# Mutating a helical minibinder against a Rieske domain

The target is a bacterial Rieske domain-containing protein. Its binding site consists almost entirely of loops, which present prolines and aromatic rings among polar and charged side chains.

Target sequence: MCVRFLFPNDTFEPATKFKVGYPADFAASNEGVVDKRYKTRGIWIVRTLDGFFVLSTVCTHLGCTPNWLETEKKFKCPCHGSGFYSSGINFEGPAPRPLERFKVSLAADGQLEIDKEKKYQQEKGQWNDPDSFLKMEYSV

The binder is a 71-residue miniprotein that meets these loops with two helices.

Starting sequence: DEEIYRKYYEYRDLEMYYAQKKVEAYDYYKENGEDPELYAVFEEYMEKQKYYYEREYYYYQKIIELRLAAQ

Predicted starting complex, target first:
């Protein structure tokens, strides 16, 4: 029996820092296009005409996962009815604060890179941190 | 053009003020027995933040239109 089977430290750490593709892979709009492809990684990637921000999928009330309603252009949490704009700002229901942002940057290979260990809360003024928003003018 | 930027920053400052007041009211509600009257204060601040956010966003869109037209 290999001793390493008894010490799983090498296999247990979840990846919290990962690449999600190139900026050109993401559609943009004035109000922000919500990309749902990485929802299972706990994020939504939002692209505006000015750049990118990345939202946590964890509702700030009790930790349920809101759904993005494409036609209505809002998130709605199924647990207690909290509503959030595409910006992450809550406007309805018991959620006390906006969805959190994660750090987003360009990796050396030109891909977007997300670091979920770096979190930014609007109510603490942290959305002013340049790491919470990747500035990038949209181009076709 | 100057009026559009002025309105944007005015509403942005108010939206941020009520963003903080909303969370403070919620924390106070949670720390004080979850009194329904305190919950109503939280809801009032959320409605104020929403009011100013929607106006801030309207003027943000105008700013984007001006930038695109200047290209």
């Amino acid at each position: 029996m290999c001793v390493r089977f008894l010490f799983p430290n090498d296999t247990f750490e979840p990846a919290t820092k990962f690449k999600v593709g190139y900026p050109a892979d993401f559609a943009a709009s004035n109000e922000g296009v919500v990309d749902k492809r990485y929802k299972t990684r706990g994020i939504w990637i939002v692209r505006t005409l000015d750049g990118f921000f990345v939202l946590s999928t964890v509702c700030t009330h009790l930790g349920c996962t809101p759904n993005w309603l494409e036609t209505e252009k809002k998130f709605k949490c199924p647990c207690h009815g909290s509503g959030f704009y595409s910006s992450g700002i809550n406007f309805e229901g018991p959620a006390p604060r906006p969805l959190e942002r994660f750090k987003v940057s360009l990796a050396a290979d030109g891909q977007l890179e997300i670091d979920k260990e770096k979190k930014y809360q609007q109510e603490k003024g942290q959305w002013n941190d340049p790491d919470s928003f990747l500035k990038m003018e949209y181009s076709v | 053009d100057e009026e559009i930027y002025r309105k944007y920053y005015e509403y942005r400052d108010l939206e941020m003020y009520y963003a903080q007041k909303k969370v403070e009211a919620y924390d106070y509600y949670k720390e004080n027995g979850e009194d329904p009257e305190l919950y109503a204060v939280f809801e009032e601040y959320m409605e104020k933040q929403k009011y100013y956010y929607e106006r801030e966003y309207y003027y943000y869109q105008k700013i984007i239109e001006l930038r695109l037209a200047a290209q």

All structures and binding outcomes here are computed predictions, with no affinity measurements behind them. Each round mutates the parent, meaning the best design so far, and is judged against it. Target residues are always labelled as such; all others belong to the binder.

## Round 1: I64->V/L68->A

Near the end of helix 2, I64 rests against target N30, and L68 grazes target L49. The predicted outcome of shortening both is a loss of binding.

V64 only brushes target N30 and L49, and A68 has no lasting contact, although Y53 gains packing against target S87. Reduced nonpolar contact may explain the loss, but neither mutation can be blamed separately.

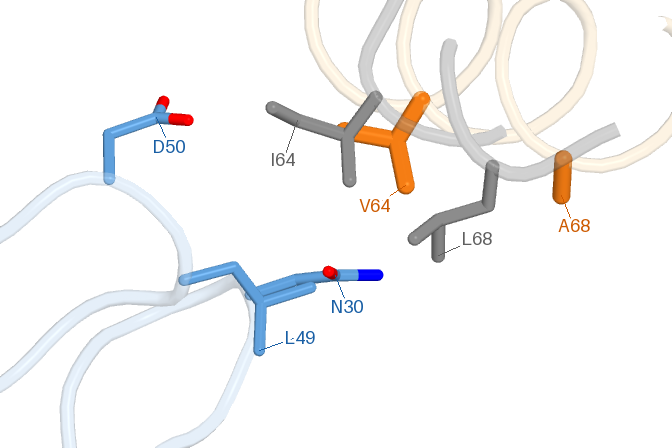
I64->V/L68->A beside target N30, L49 and D50, with old side chains gray, new ones orange and target residues blue. Dashes in these pictures mark polar contacts in a single prediction; some don't hold up in repeat predictions, and the text doesn't count them.

## Round 2: A19->Q

A19, in helix 1, lightly contacts target Q122 and E123. Relative to the parent, glutamine is predicted to strongly disfavor complex formation.

No reliable bound arrangement emerges. Alanine carries only a methyl group, so a plausible inference is that the longer side chain crowds a close approach to the target.

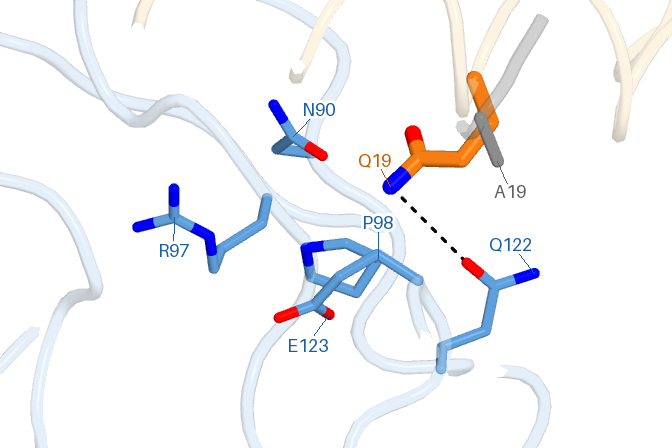
A19->Q with target N90, R97, P98, Q122 and E123.

## Round 3: L68->I

L68, which skims target L49, is exchanged for its isomer. The model estimates that binding is essentially unchanged, and the parent is kept.

I68 makes the same glancing contact, suggesting that side-chain branching matters little at this edge of the interface.

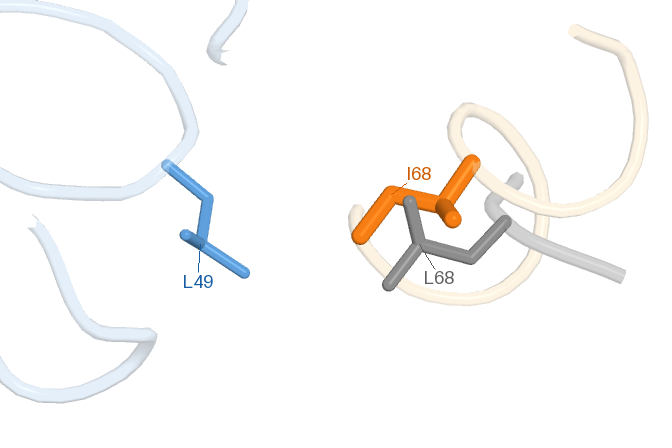
L68->I beside target L49.

## Round 4: F42->W/Q61->Y

In helix 2, F42 lies against target P96, while Q61 just reaches target N30 and E31. With larger aromatic residues at both positions, predicted binding deteriorates sharply.

The binder cannot be placed with confidence. Excess bulk is a reasonable suspect, but it could be at either position or both.

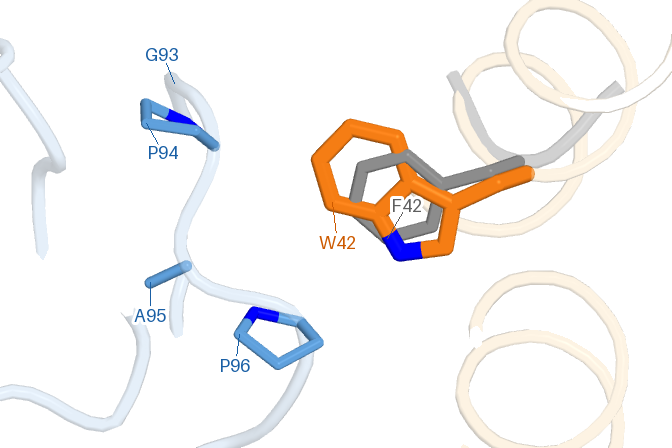
F42->W with target G93, P94, A95 and P96.

## Round 5: Y39->L/Y53->H

On helix 2, Y39 brushes target G93 and P94. Y53 nestles against target Y85 and I89 and hydrogen-bonds to target S87. Modeling suggests that the double mutant loses affinity.

L39 has no steady contact, and H53 retains only target Y85. The binder shifts: K22 and Q49 bond to the backbone of target N90, and D27 forms a salt bridge with target R97, but hydrogen bonds to target Q122 and Y85 disappear. Histidine probably lacks tyrosine's reach, though its effect is not isolated.

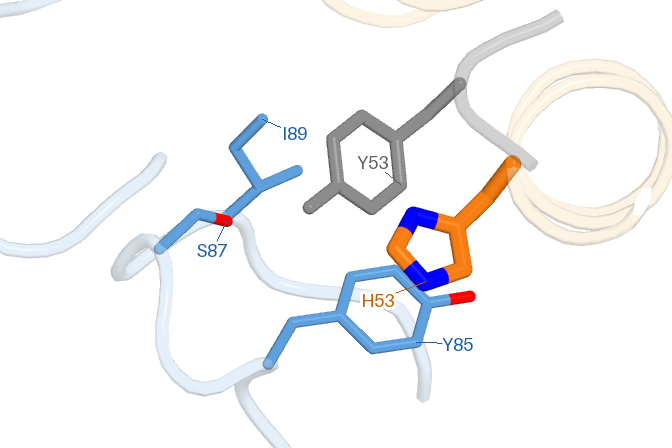
Y53->H with target Y85, S87 and I89.

## Round 6: M46->F

M46, in helix 2, fits against target F91 and E92. The computed outcome of phenylalanine here is a large loss of binding.

There is no dependable complex to inspect. Flexible methionine may follow the contour of this loop in a way that a rigid ring cannot.

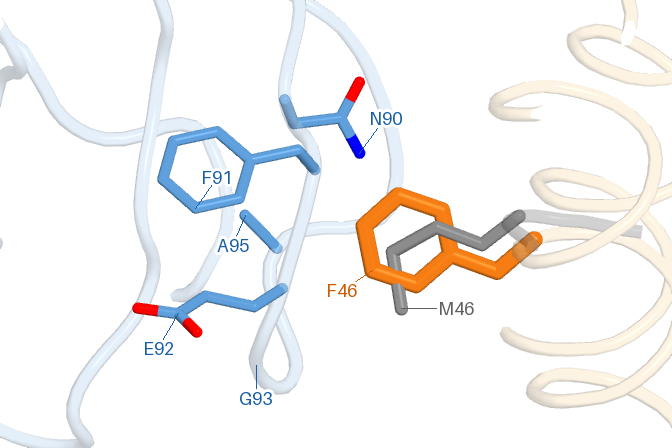
M46->F with target N90, F91, E92, G93 and A95.

## Round 7: E15->R

E15, in helix 1, hydrogen-bonds to target Q122. Reversing its charge is predicted to weigh heavily against complex formation.

R15 lies against target I89 instead, and M16 and Q49 also lose their contacts with target Q122. New links from D27 to target R97 and from Q49 to the backbone of target N90 do not compensate. The disruption around target Q122 is a likely cause.

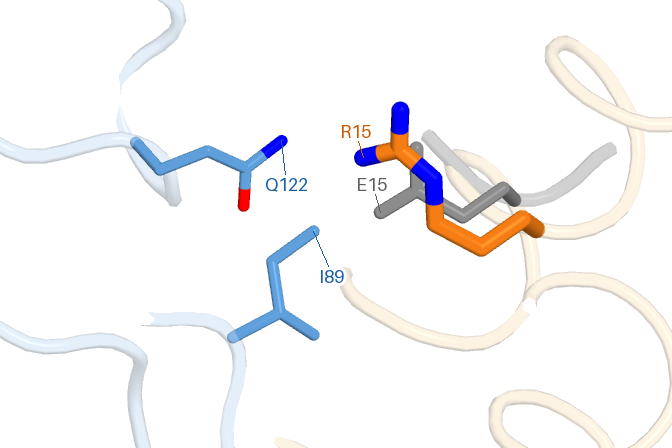
E15->R with target I89 and Q122.

## Round 8: Q20->D

Q20, in helix 1, makes marginal contact with target E123. The model estimates that aspartate greatly diminishes binding.

The binder's placement becomes uncertain. Aspartate brings negative charge near a target glutamate and is also a poor helix former; either property could contribute.

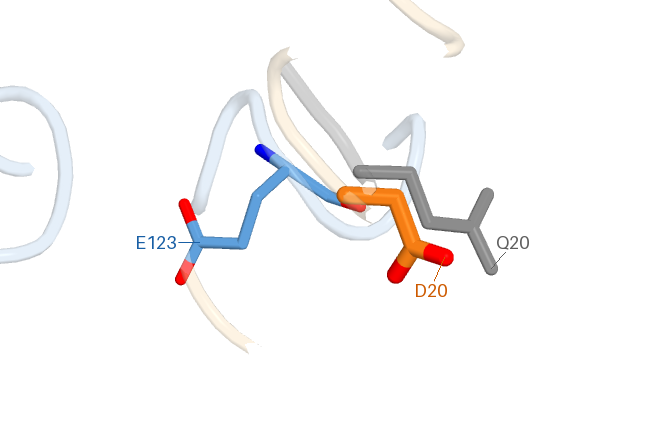
Q20->D beside target E123.

## Round 9: E54->S

E54, in helix 2, hydrogen-bonds to target Y85. With serine in its place, computed binding falls far below the parent's.

No trustworthy bound structure results. Serine can form hydrogen bonds, but is probably too short to reach the target tyrosine.

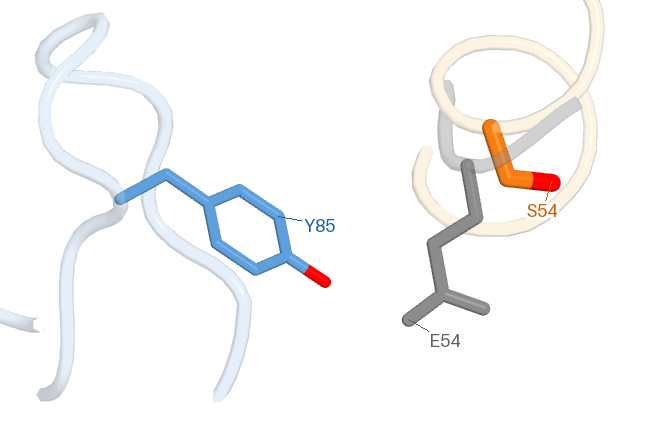
E54->S beside target Y85.

## Round 10: I64->D

I64, resting against target N30, now becomes an acid. Modeling suggests a severe loss of affinity.

The model settles on no convincing complex. Aspartate removes nonpolar surface and may be repelled by nearby target D50.

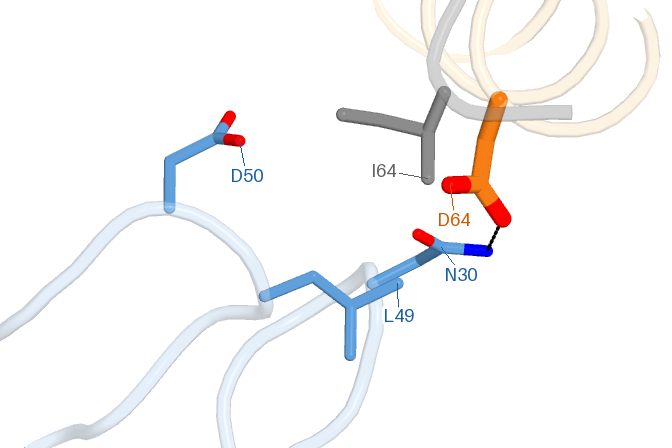
I64->D with target N30, L49 and D50.

## Round 11: M16->I/I64->T

M16, in helix 1, leans on target Q122, as I64 does on target N30. The predicted outcome of this pair is weaker engagement.

I16 hardly reaches target Q122, whereas T64 keeps its packing and adds a hydrogen bond to target N30. A19, F42 and Y53 also gain packing. These contacts do not readily explain the loss, though both new residues branch close to the backbone and tend to suit helices less well than those they replace.

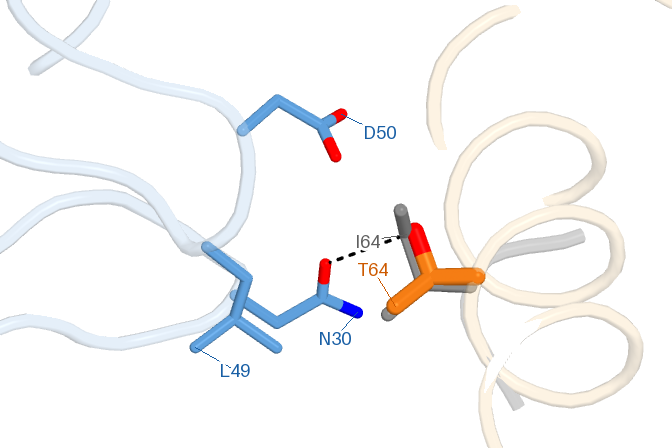
I64->T with target N30, L49 and D50.

## Round 12: E15->K

Lysine replaces E15, the hydrogen-bond partner of target Q122. Relative to the parent, it is predicted to strongly disfavor the complex.

No reliable contacts can be assigned. Taken with the arginine result, this suggests that a long, positively charged side chain is poorly suited here.

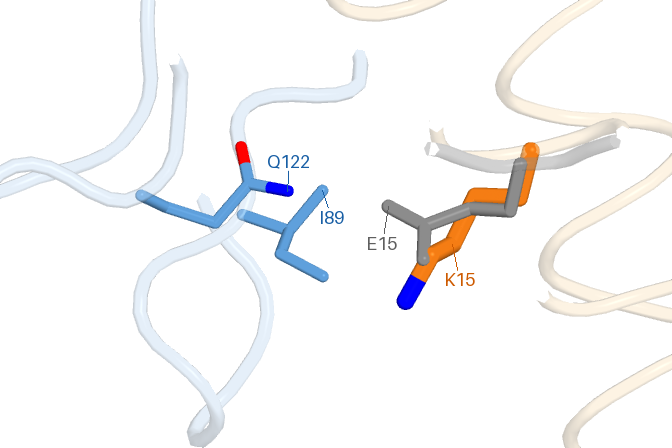
E15->K with target I89 and Q122.

## Round 13: K22->Q

K22, in helix 1, hydrogen-bonds to target N90. The model estimates that glutamine boosts binding, and this design becomes the parent.

Q22 keeps that bond, settles against target P96 and hydrogen-bonds to the proline's backbone. Its neutral amide can both donate and accept hydrogen bonds, which probably suits this loop.

Elsewhere, A19 gains packing with target E123 and M46 with target G93, while Q49 switches its bond from target Q122 to target N90. M16 loses packing with target Q122, and Y57 loses its bond to the backbone of target E31.

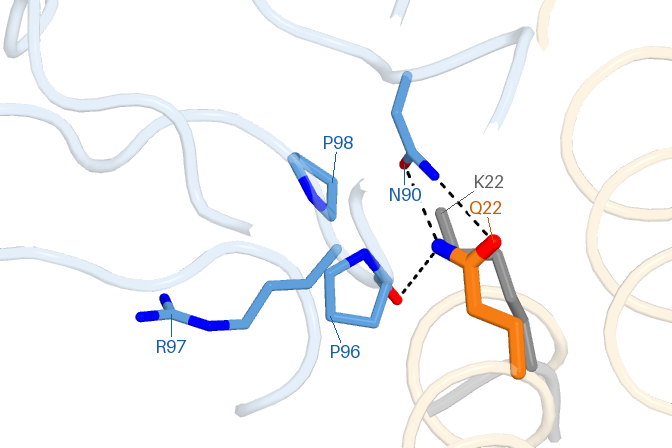
K22->Q with target N90, P96, R97 and P98.

## Round 14: Y60->K

In the new parent, Y60 of helix 2 lies against target D50. With lysine here, predicted binding improves, and the mutation is carried forward alongside Q22.

K60 forms a salt bridge with target D50, while R67 loses its own and E15 gains contact with target I89. A positive charge plausibly complements the target carboxylate better than an aromatic ring does.

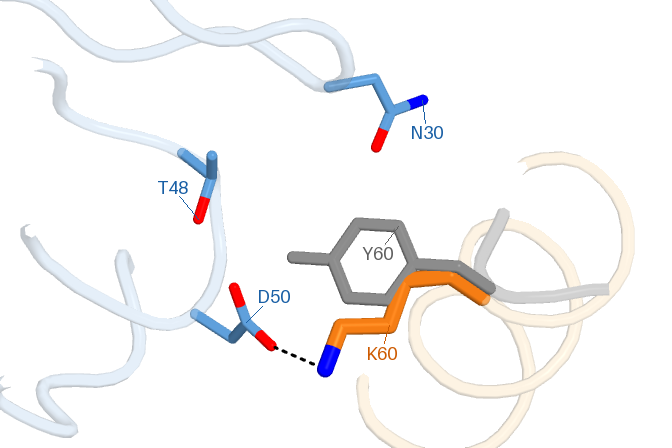
Y60->K with target N30, T48 and D50.

## Round 15: A19->Q

This mutation recurs in a parent where A19 sits snugly against target E123. Modeling suggests that the binder loses a great deal of affinity, so alanine stays.

Q19 contacts target P98 and E123, but the binder shifts. R12 loses its hydrogen bond to target N128, and E15 and M16 lose packing with target I89 and G125, respectively. Consistent with round 2, the longer side chain seems to push helix 1 out of place.

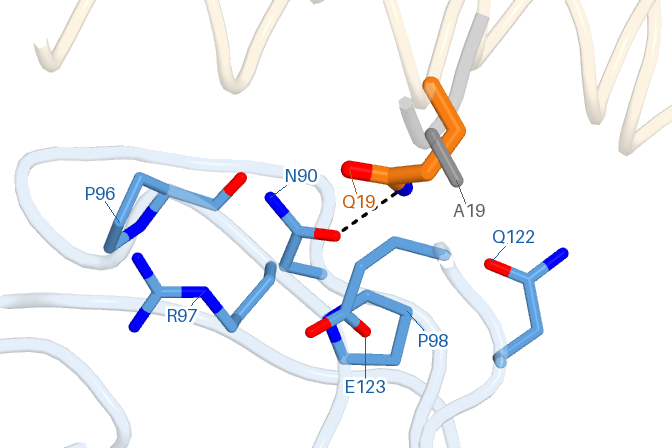
A19->Q with target N90, P96, R97, P98, Q122 and E123.

## Round 16: E15->Q/M16->L

E15 touches target I89 and hydrogen-bonds to target Q122, while M16 lies against target G125. The computed outcome for binding is an improvement, and both mutations join the parent.

Q15 preserves the hydrogen bond, and L16 spreads across target Q122, E123 and G125. Y39 gains packing with target P94, and R67 regains its salt bridge to target D50. R12 loses its bond to target N128, and Q49 gives up packing with target I89 and a bond to target N90. Leucine's broader fit may help, as may removing the charge at position 15, but their contributions cannot be separated.

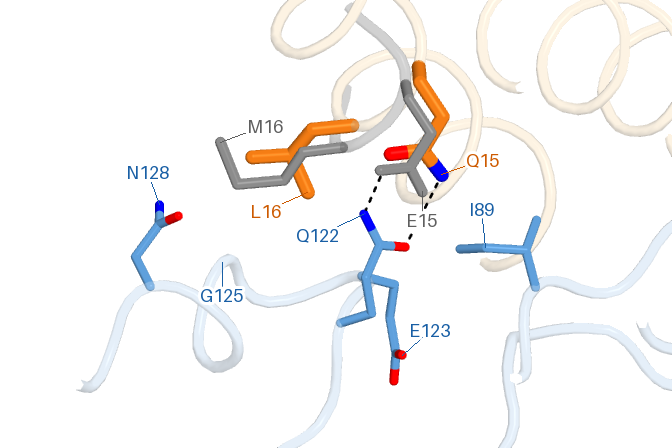
E15->Q/M16->L with target I89, Q122, E123, G125 and N128.

## Round 17: Q22->M

Q22 hydrogen-bonds to target N90 and the backbone of target P96, and also rests on that proline. Methionine is predicted to strongly disfavor complex formation, so the parent is retained.

M22 touches the same residues without hydrogen bonding, and F42 loses contact with target P94. Since methionine and glutamine are similar in size, the amide's polar bonds are probably what matters.

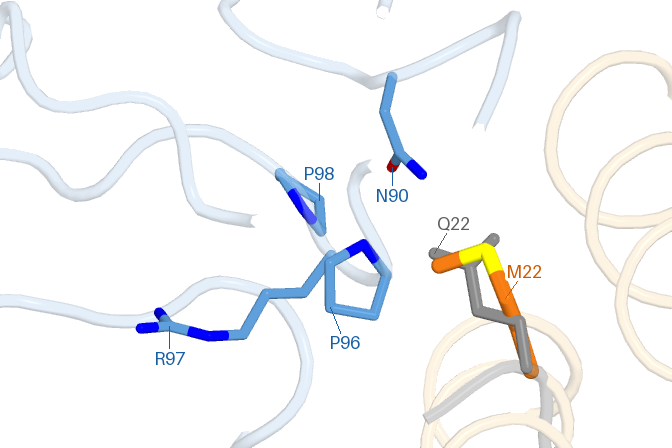
Q22->M with target N90, P96, R97 and P98.

## The resulting design: E15->Q/M16->L/K22->Q/Y60->K

The best design comes from round 16. It is predicted to bind far better than the starting design, and its interface is modelled with confidence.

Final sequence: DEEIYRKYYEYRDLQLYYAQKQVEAYDYYKENGEDPELYAVFEEYMEKQKYYYEREYYYKQKIIELRLAAQ

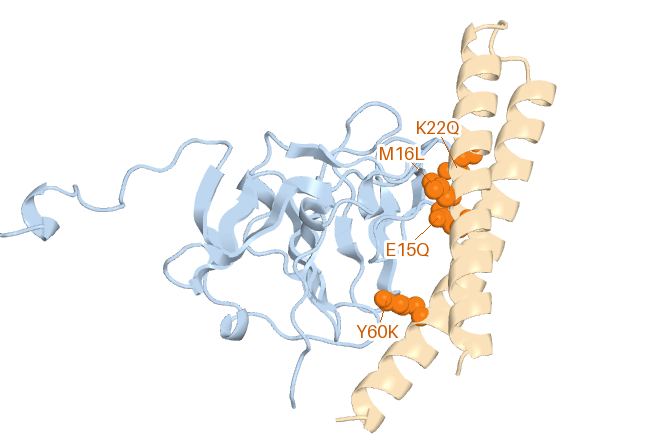
The final complex, with the target pale blue, the binder pale orange and the side chains changed by E15->Q/M16->L/K22->Q/Y60->K as orange spheres.

## What this target wants from a binder

On helix 1, the predictions favor an amide at position 22, bonding to target N90 and P96, and a small residue at 19. They also favor Q15 and L16 as a pair: a neutral hydrogen-bond partner for target Q122 beside a nonpolar side chain covering the same loop. V23 and Y26 add packing around target P96 and R97, but are untested.

On helix 2, the predictions favor keeping F42 against target P94 and P96, flexible M46 along target F91 to G93, Y53 against target Y85, S87 and I89, and E54 within bonding reach of target Y85. The evidence for F42 and Y53 comes only from paired mutations. Farther along, a positive charge at 60 suits target D50, which R67 also engages. Isoleucine remains preferred at 64, while 68 accepts either leucine or isoleucine.

The predictions argue against positive charge at 15, extra bulk at 19, aspartate at 20 or 64, a nonpolar residue at 22, a rigid ring at 46 and a short side chain at 54. A new local contact is not enough on its own, since it can come at the expense of the fit elsewhere along the helices.